User: The target is a lipocalin-like domain-containing protein from Flavobacteriaceae: MKTKTLFFITLFGILFASCESELSTKDFMVDSWQTTYLKIEMVTVNKTDSLQVYEDKFENNPTLVAQSKYNKDGTFSAWFKNKKGEQVSKSTGKWNVVKDSLTVEFNYGGRDMKVSYFITKTDEGFIGKSTYDWDEDGDFDDLLTMETKRIKTD

The starting nanobody is: QVQLQESGGGLVQAGGSLRLSCTYSGQTDGILALGWFRQAPGKERETVATITTNSGSTQYADAVKGRFTISRDNAKDTVYLEMNSLKPEDTAVYYCASLRLTPIFPIEPNWGQGTQVTVSS

Folding the sequences together gives this model.
């Protein structure tokens, strides 16, 4: 009876230690990232279930590469890196994570924007999934998938 | 911002043809896709045709398949809609639109002013 009780306590302690070592998605996001894959699935509206797919793996010296930095204070910045290696189109805003949902708020081109991603951690970075409405008909049926890798920005 | 300017609309008899043009300018780096949309009086705007900028993949609404063709001339920063076998039901204002990459949220739509197409019986 005592030996079985000690065995259960040891197993229980191991399980708790393993669960407590994992970073929350919010803490995980505090880093710098580069987009390495983009897929957009666009539905032709009202008349068909036809699907237009845009896919980019950012191979062969891409024209623009999205990079971002998420700060612990809830601020972020994002920009493109062009073929010359210059940062262009820098945007700043606020971010937060609740569970695995990342929300980003920013002003772009004079418009206030708020976007949400479902985040899945990967070995190199994360996968973000979201929906969008290109034709502004109120159906959010455009699907976006992005993949990232961690980068260093000293 | 992307600026889009449509042209080539007009009055045509049923069975006729028109070619719409849309010239895009401004911050055109990062355009992922271009499309033609239309809105008839009292109806919602609908997709007609789309084209991707990296592969040239095209998609069409069922109502225009086999009659309309979207194409792009990269050298002229222009997207076209060739409309053949036109029907009175094709009467609408036709809009050109772009979808541009942004650094955070890769989807930014921009719209042209529209061009009227009228198909008489």
């Amino acid at each position: 009876m005592k030996t079985k009780t000690l065995f259960f306590i040891t197993l229980f302690g191991i399980l708790f230690a393993s669960c407590e070592s994992e970073l929350s998605t919010k803490d995980f996001m505090v880093d710098s990232w580069q987009t390495t894959y983009l897929k957009i699935e666009m539905v032709t509206v009202n008349k068909t279930d036809s699907l237009q797919v845009y896919e980019d793996k950012f191979e062969n010296n891409p024209t623009l590469v999205a990079q971002s930095k998420y700060n612990k204070d809830g601020t972020f910045s994002a920009w493109f890196k062009n073929k010359k290696g210059e940062q262009v189109s820098k945007s700043t805003g606020k971010w937060n994570v609740v569970k695995d949902s990342l929300t980003v708020e920013f002003n772009y081109g004079g418009r206030d924007m708020k976007v949400s991603y479902f985040i899945t951690k990967t070995d190199e970075g994360f996968i973000g999934k979201s929906t969008y409405d290109w034709d502004e008909d109120g159906d959010f049926d455009d699907l976006l998938t992005m993949e990232t890798k961690r980068i260093k920005t000293d | 911002q992307v600026q889009l300017q449509e042209s080539g609309g007009g009055l045509v008899q049923a069975g006729g043809s028109l070619r719409l043009s849309c010239t895009y300018s401004g911050q055109t780096d990062g355009i992922l896709a271009l499309g033609w949309f239309r809105q008839a009086p009292g109806k919602e705007r609908e997709t007609v045709a789309t084209i991707t900028t990296n592969s040239g993949s095209t998609q069409y609404a069922d109502a225009v398949k086999g009659r309309f063709t979207i194409s792009r001339d990269n050298a002229k920063d222009t997207v076209y809609l060739e409309m053949n076998s036109l029907k009175p039901e094709d009467t609408a204002v036709y809009y050109c639109a772009s979808l541009r990459l942004t650094p955070i949220f890769p989807i930014e739509p921009n719209w042209g002013q529209g061009t009227q197409v009228t198909v008489s019986s």

How does it sit?

Reply: Numbered sequentially along each chain, its CDR3 lies against the target's strands, including aromatic Phe76, Phe80, Phe106 and Tyr108. CDR2 meets target Gln52 to Glu55, and the framework touches target Trp134. Nothing here is made or measured: structures and outcomes are all computed. Each candidate is compared with the template, the best design so far.

User: Binder Leu32 and Asn54 touch target Tyr54, and Asn54 hydrogen-bonds to target Glu55's backbone. Does swapping Leu32 to Ile and Asn54 to Val strengthen binding?

Reply: No, predicted binding stays roughly level, so the template stands. Ile32 adds contact with target Ile40, perhaps offsetting the hydrogen bond that valine cannot make.

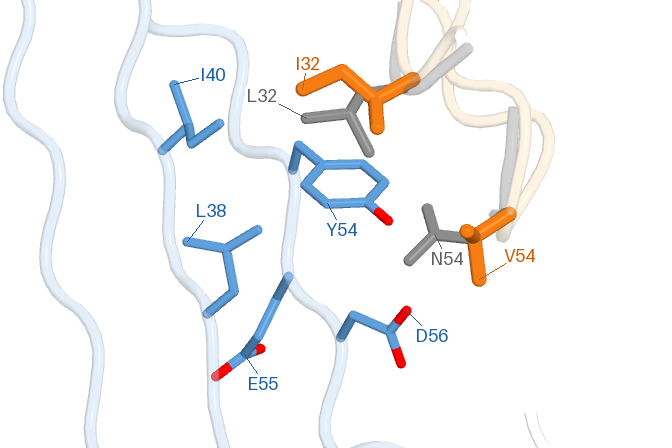
Asn54 to Val and Leu32 to Ile near target Ile40 and Tyr54, with old side chains gray, new ones orange and target residues blue. Here and below, any dashes link polar atoms that lie close in one sampled model; only those that persist from model to model count as bonds in the text.

User: Binder Ile104 touches target Phe76, Val104 and Phe106, while Pro106, Ile107 and Pro109 cover target Leu144 and Tyr132. Are Ile104 to Tyr, Pro106 to Leu, Ile107 to Met and Pro109 to Ile bad news?

Reply: Yes, predicted binding suffers. Tyr104 reaches target Thr92, but the pose shifts, and binder Phe37 and Leu99 leave target Trp134. The added bulk may unseat the loop.

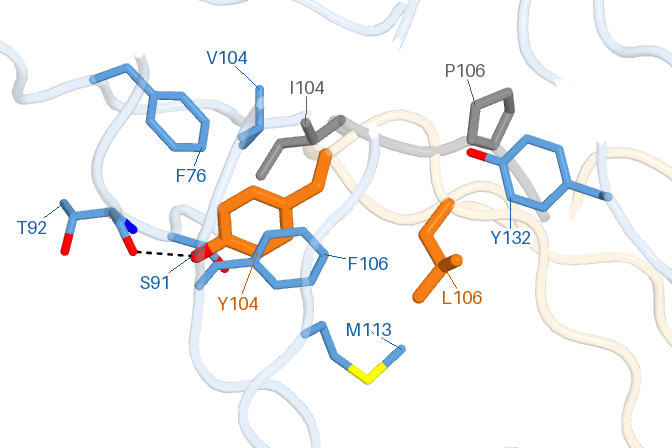
Ile104 to Tyr and Pro106 to Leu near target Phe76, Thr92 and Phe106.

User: Binder Thr102 and Pro103 touch target Tyr108, Phe105 touches target Tyr117, and Pro106 target Leu144. What is expected from Thr102 to Ile, Pro103 to Ile, Phe105 to Trp and Pro106 to Tyr?

Reply: Probably unchanged binding. Trp105 reaches target Tyr70 and Phe126, but in the shifted pose binder Ile104 leaves target Phe76. Gains and losses may cancel.

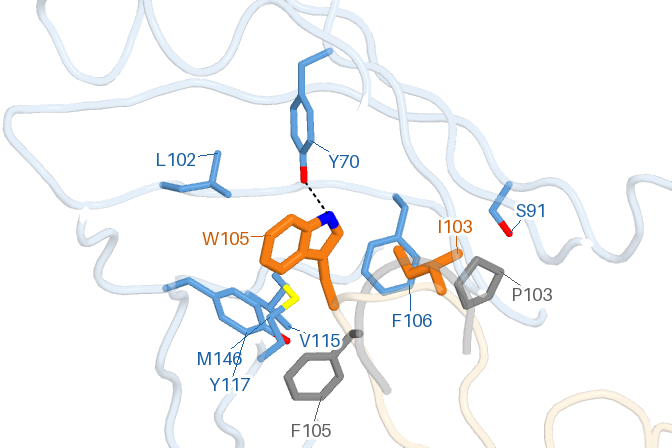
Phe105 to Trp and Pro103 to Ile near target Tyr70, Phe106 and Tyr117.

User: Binder Asp29 grazes target Leu64; Asn54, Thr102 and Ile107 meet target Tyr54, Tyr108 and Ile40, respectively. Would Asp29 to Glu, Asn54 to Ser, Thr102 to Gly and Ile107 to Leu tighten or loosen the grip?

Reply: Loosen it greatly, by prediction. No reliable pose emerges, so contacts cannot explain why.

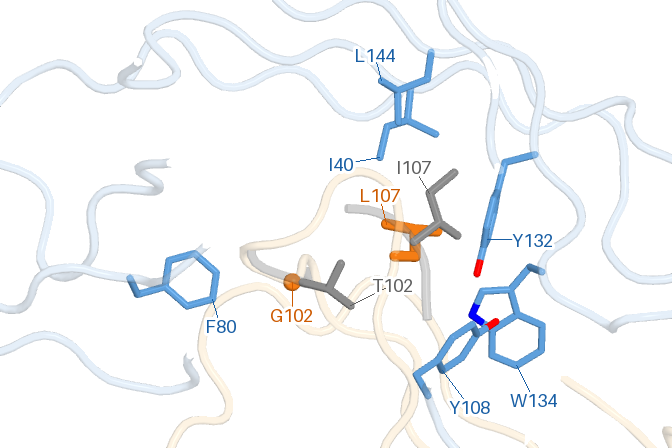
Ile107 to Leu and Thr102 to Gly near target Ile40 and Tyr108.

User: Binder Thr52, Leu101, Ile104 and Pro106 rest on target Tyr54, Phe80, Phe76 and Leu144, respectively. Does swapping Thr52 to Gln, Leu101 to Thr, Ile104 to Val and Pro106 to Lys strengthen binding?

Reply: Yes, predicted binding strengthens, and this becomes the template. The pose shifts: binder Gln52 hydrogen-bonds to target Glu55's backbone, and Lys106 lies along target Phe106, Met113 and Val115. Glutamine's reach and lysine's long hydrocarbon stem may help, though no swap is isolated.

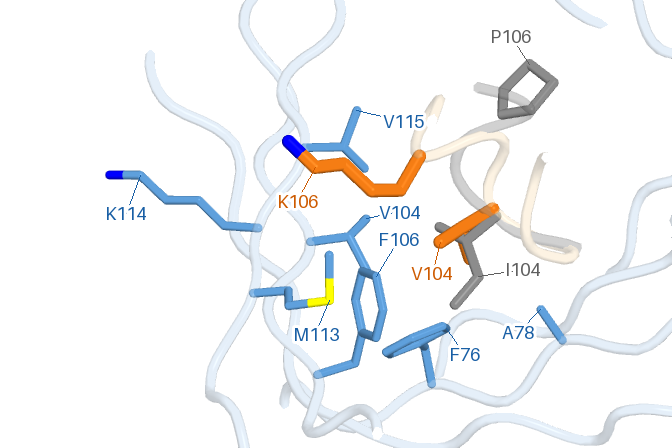
Ile104 to Val and Pro106 to Lys near target Phe76, Phe106 and Val115.

User: Binder Gln52 and Asn54 bond to target Glu55's backbone, while Phe105 and Ile107 touch target Leu144. Are Gln52 to Ile, Asn54 to Ser, Phe105 to Leu and Ile107 to Val bad news?

Reply: Yes, modelled binding suffers. The CDR2 hydrogen bonds to Glu55 vanish, and the smaller CDR3 side chains leave Leu144. Either loss could matter.

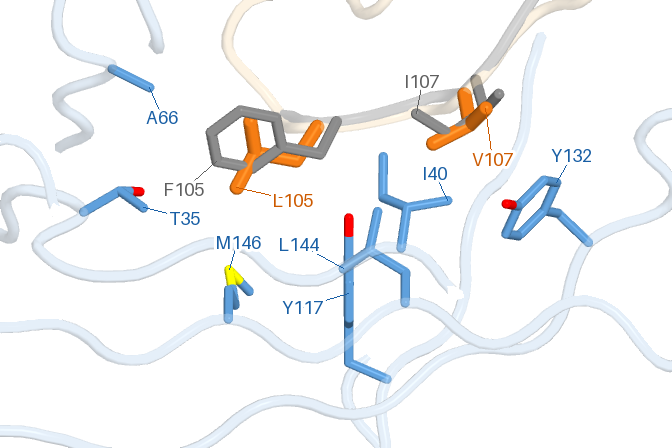
Phe105 to Leu and Ile107 to Val near target Tyr132, Leu144 and Met146.

User: Binder Leu32, Val104 and Ile107 touch target Tyr54, Phe76 and Tyr132, respectively, and Arg100 bonds to target Tyr108. What is expected from Leu32 to Glu, Arg100 to Gly, Val104 to Arg and Ile107 to Ala?

Reply: Probably much weaker binding, with no trustworthy pose. Burying arginine's charge in an oily pocket is one plausible cause.

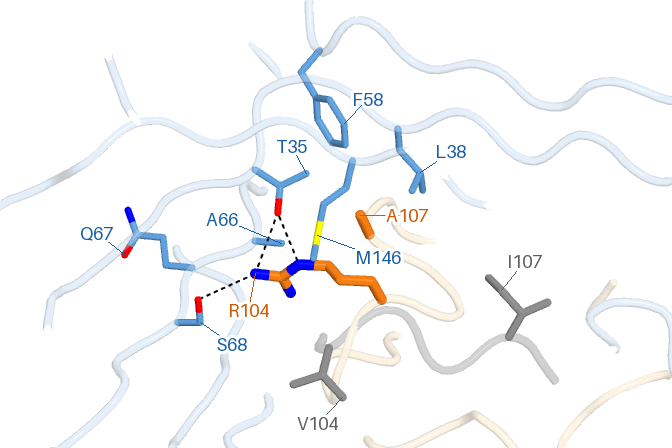
Val104 to Arg and Ile107 to Ala, with target Leu38, Phe58 and Met146.

User: Binder Leu32 touches target Tyr54, and Leu99 touches target Ile40 and Trp134. Would Leu32 to Val and Leu99 to Ala tighten or loosen the grip?

Reply: Loosen it sharply, in the model. Val32 keeps its contact, but Ala99 has no steady partner, suggesting that this hydrophobic patch needs leucine's reach.

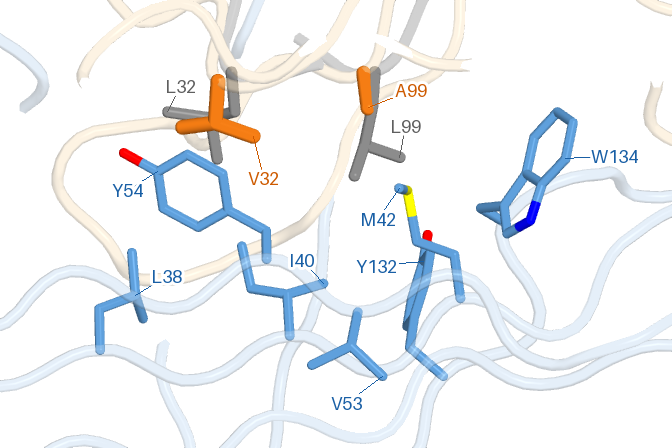
Leu32 to Val and Leu99 to Ala near target Ile40, Tyr54 and Trp134.

User: Binder Arg100 bonds to target Tyr108, Pro103 lies on target Ala78 to Phe80, and Val104 and Lys106 touch target Phe106. Does swapping Arg100 to Gly, Pro103 to Ile, Val104 to Thr and Lys106 to Pro strengthen binding?

Reply: No, predicted binding gets far weaker. The pose moves, Ile103 leaves that strand, and Thr104 retains only its backbone bond to target Tyr117. Polar threonine probably suits the pocket poorly.

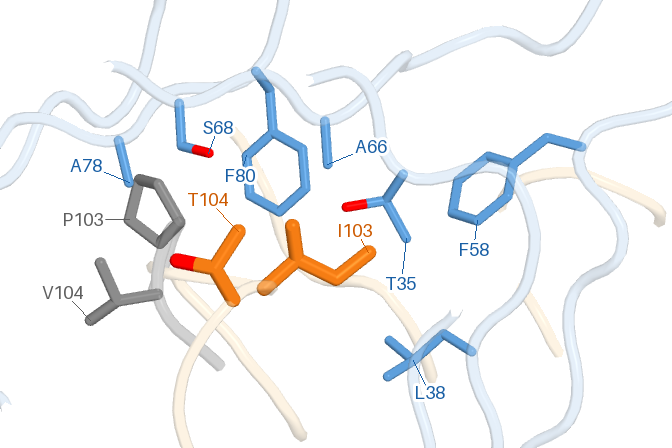
Pro103 to Ile and Val104 to Thr near target Ala66, Ala78 and Phe80.

User: Binder Asp29 has no steady partner, and Phe105 touches target Thr35, Leu38, Ala66, Leu144 and Met146. Are Asp29 to Leu and Phe105 to Gln bad news?

Reply: No, predicted binding rises, and both join the template. Leu29 settles on target Leu64, while Gln105 hydrogen-bonds to Thr35 and, through its backbone, target Tyr117. Each seems to match its neighbor's chemistry, though their shares are unknown.

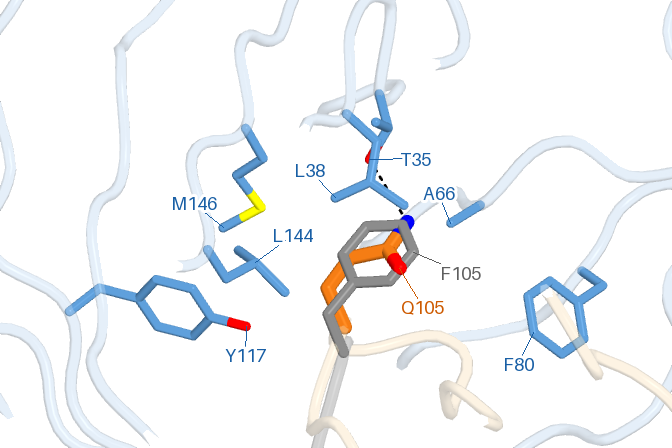
Phe105 to Gln near target Thr35, Leu38 and Tyr117.

User: Binder Ile107 touches target Ile40, Tyr132 and Leu144, and Pro109 touches target Trp134. What is expected from Ile107 to Ala and Pro109 to Leu?

Reply: Probably unchanged binding, leaving the template in place. Both contact Trp134, and Ala107's backbone bonds to Tyr132, possibly compensating for lost packing.

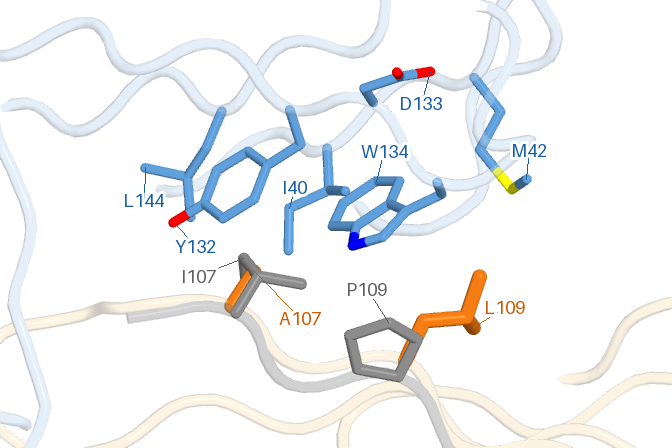
Ile107 to Ala and Pro109 to Leu near target Tyr132 and Trp134.

User: Binder Gln27 grazes target Gly109, Leu29 touches target Leu64, Leu32 touches target Tyr54, and Arg100 sits near target Arg111. Would Gln27 to Arg, Leu29 to Asn, Leu32 to Gln and Arg100 to Asp tighten or loosen the grip?

Reply: Loosen it considerably, as modelled. Gln32 bonds to Tyr54 and Asn29 still meets Leu64, but Asp100 finds no partner. Burying polar groups in place of leucines may be costly.

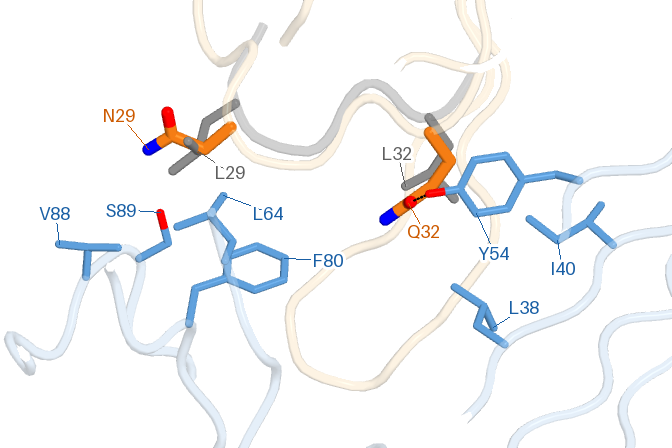
Leu29 to Asn and Leu32 to Gln near target Tyr54 and Leu64.

User: Binder Leu29 and Pro103 rest on target Leu64 and Trp79, while Thr50 and Thr101 graze target Val53 and Phe80. Does swapping Leu29 to Tyr, Thr50 to Ser, Thr101 to Arg and Pro103 to Ala strengthen binding?

Reply: No, computed binding weakens. Arg101 reaches target Leu38 and Phe58, but Tyr29 only brushes Leu64, and Ala103 loses target Ser89 and Tyr108. Those losses may outweigh the gain.

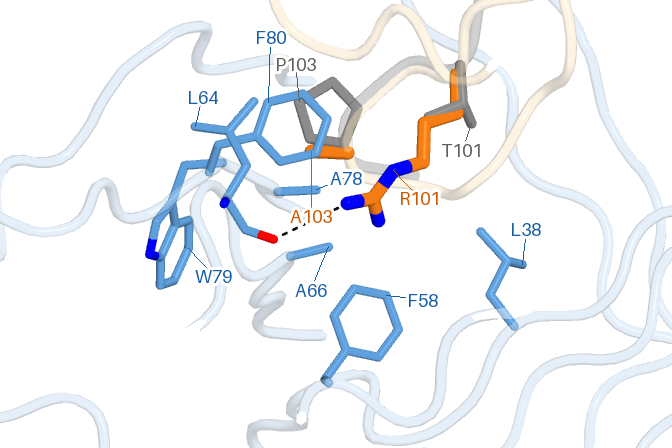
Pro103 to Ala and Thr101 to Arg near target Phe58, Trp79 and Phe80.

User: Binder Asn54 bonds to target Tyr54 and Glu55, and Pro103 nestles against target Trp79 and Phe80. Are Asn54 to Tyr and Pro103 to Val bad news?

Reply: Yes, predicted binding suffers badly. Val103 keeps proline's contacts, but the new tyrosine moves to target Thr63, and binder Gln52 also loses Glu55. Disrupted CDR2 bonding looks likelier, though proline's rigidity could matter too.

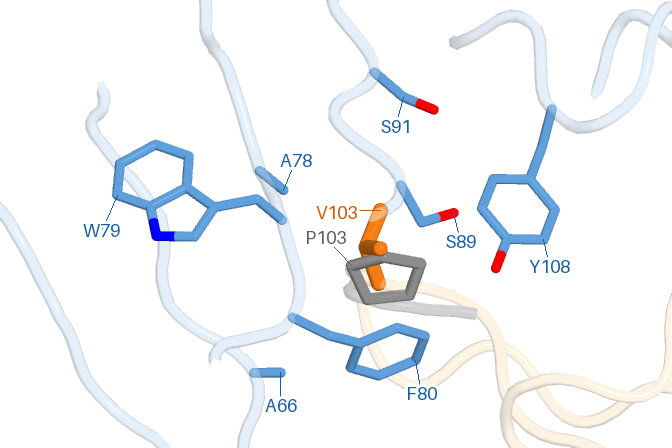
Pro103 to Val near target Trp79, Phe80 and Tyr108.

User: From those same contacts, what is expected from Asn54 to Asp and Pro103 to Gly?

Reply: Probably diminished binding. Binder Asp54 bonds to target Thr63 but sits near target Asp56, inviting repulsion, while flexible Gly103 hardly reaches the strand.

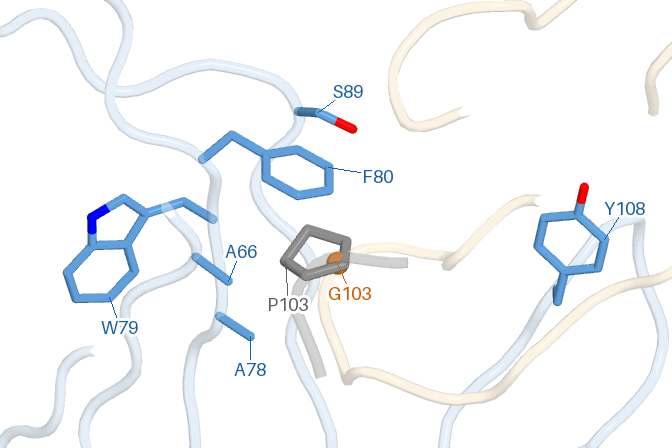
Pro103 to Gly near target Ala78, Trp79 and Phe80.

User: Binder Gln27 grazes target Gly109, Leu29 touches target Leu64, Val104 touches target Phe76, and Glu108 forms a salt bridge with target Arg111. Would Gln27 to Ile, Leu29 to Ser, Val104 to Leu and Glu108 to Leu tighten or loosen the grip?

Reply: Loosen it, by prediction. Leu104 still occupies the pocket, so the lost salt bridge and Leu64 contact are likelier causes.

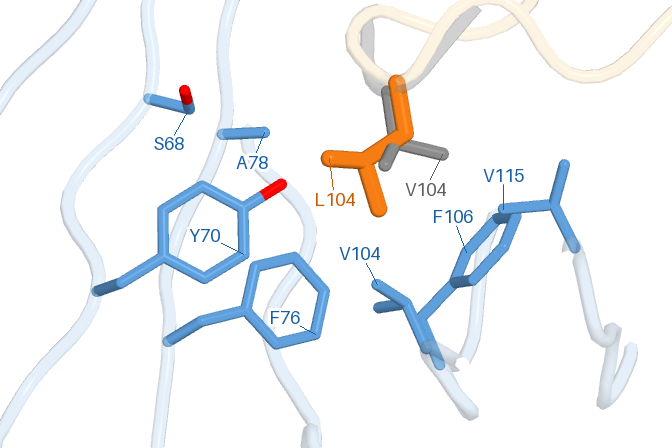
Val104 to Leu near target Phe76, Ala78 and Phe106.

User: Binder Arg100 sits near like-charged target Arg111, and Ile107 touches target Ile40, Tyr132 and Leu144. Does swapping Arg100 to Ser and Ile107 to Ala strengthen binding?

Reply: No, predicted binding stays about level, and the template remains. Ser100 has no steady contact and Ala107 keeps only Tyr132. Relieved repulsion may balance reduced packing.

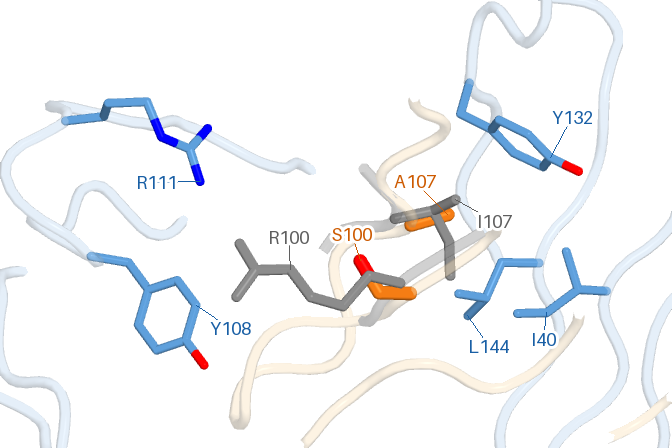
Ile107 to Ala and Arg100 to Ser near target Arg111 and Tyr132.

User: Binder Gln59 bonds to target Gln52's backbone, Ser98 grazes target Trp134, Pro109 rests on it, and Ile107 touches target Tyr132. Are Gln59 to His, Ser98 to Leu, Ile107 to Tyr and Pro109 to Tyr bad news?

Reply: Yes, modelled binding suffers. Both tyrosines reach target Asp142, but His59 loses the hydrogen bond and binder Phe37 leaves target Met42 and Trp134. The larger rings may displace the framework.

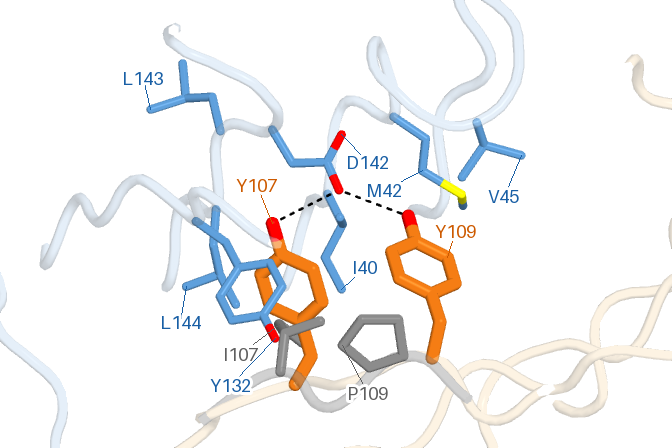
Ile107 to Tyr and Pro109 to Tyr near target Met42, Tyr132 and Asp142.

User: Which design comes out best?

Reply: The one carrying Asp29 to Leu, Thr52 to Gln, Leu101 to Thr, Ile104 to Val, Phe105 to Gln and Pro106 to Lys. It is predicted to bind far better than the start, with a confidently modelled interface: QVQLQESGGGLVQAGGSLRLSCTYSGQTLGILALGWFRQAPGKERETVATIQTNSGSTQYADAVKGRFTISRDNAKDTVYLEMNSLKPEDTAVYYCASLRTTPVQKIEPNWGQGTQVTVSS

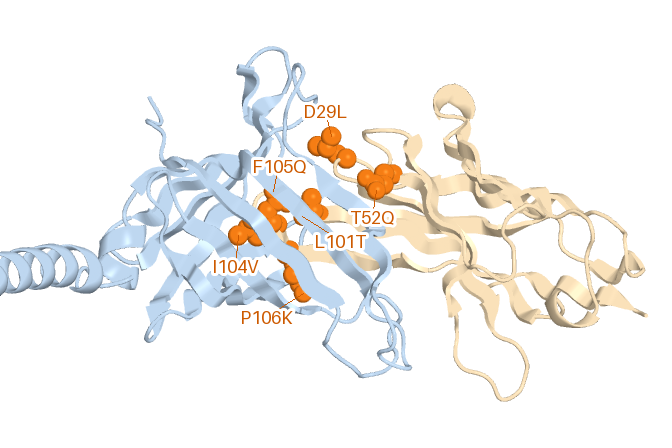
The whole final complex, target pale blue and binder pale orange, with changed side chains as orange spheres.

User: What does this target want from a binder?

Reply: The predictions favor a compact CDR3 core: Pro103 against target Ala78 to Phe80, and a modest hydrophobic residue at binder 104 beside target Phe76 and Phe106. Around it, binder Gln105 bonds to target Thr35, Lys106 lies along target Val115, and Glu108 pairs with target Arg111.

They also favor binder leucines at 29, 32 and 99, covering target Leu64, Tyr54 and Trp134, and neutral amides at binder 52 and 54, bonding to target Glu55's backbone. Binder 107 can tolerate alanine.

Since swaps come in groups, the warnings are inferences: avoid charged or polar residues at binder 32 and 104, shrinking Leu99, placing an acid beside target Asp56, and adding bulk at binder 107 and 109 together.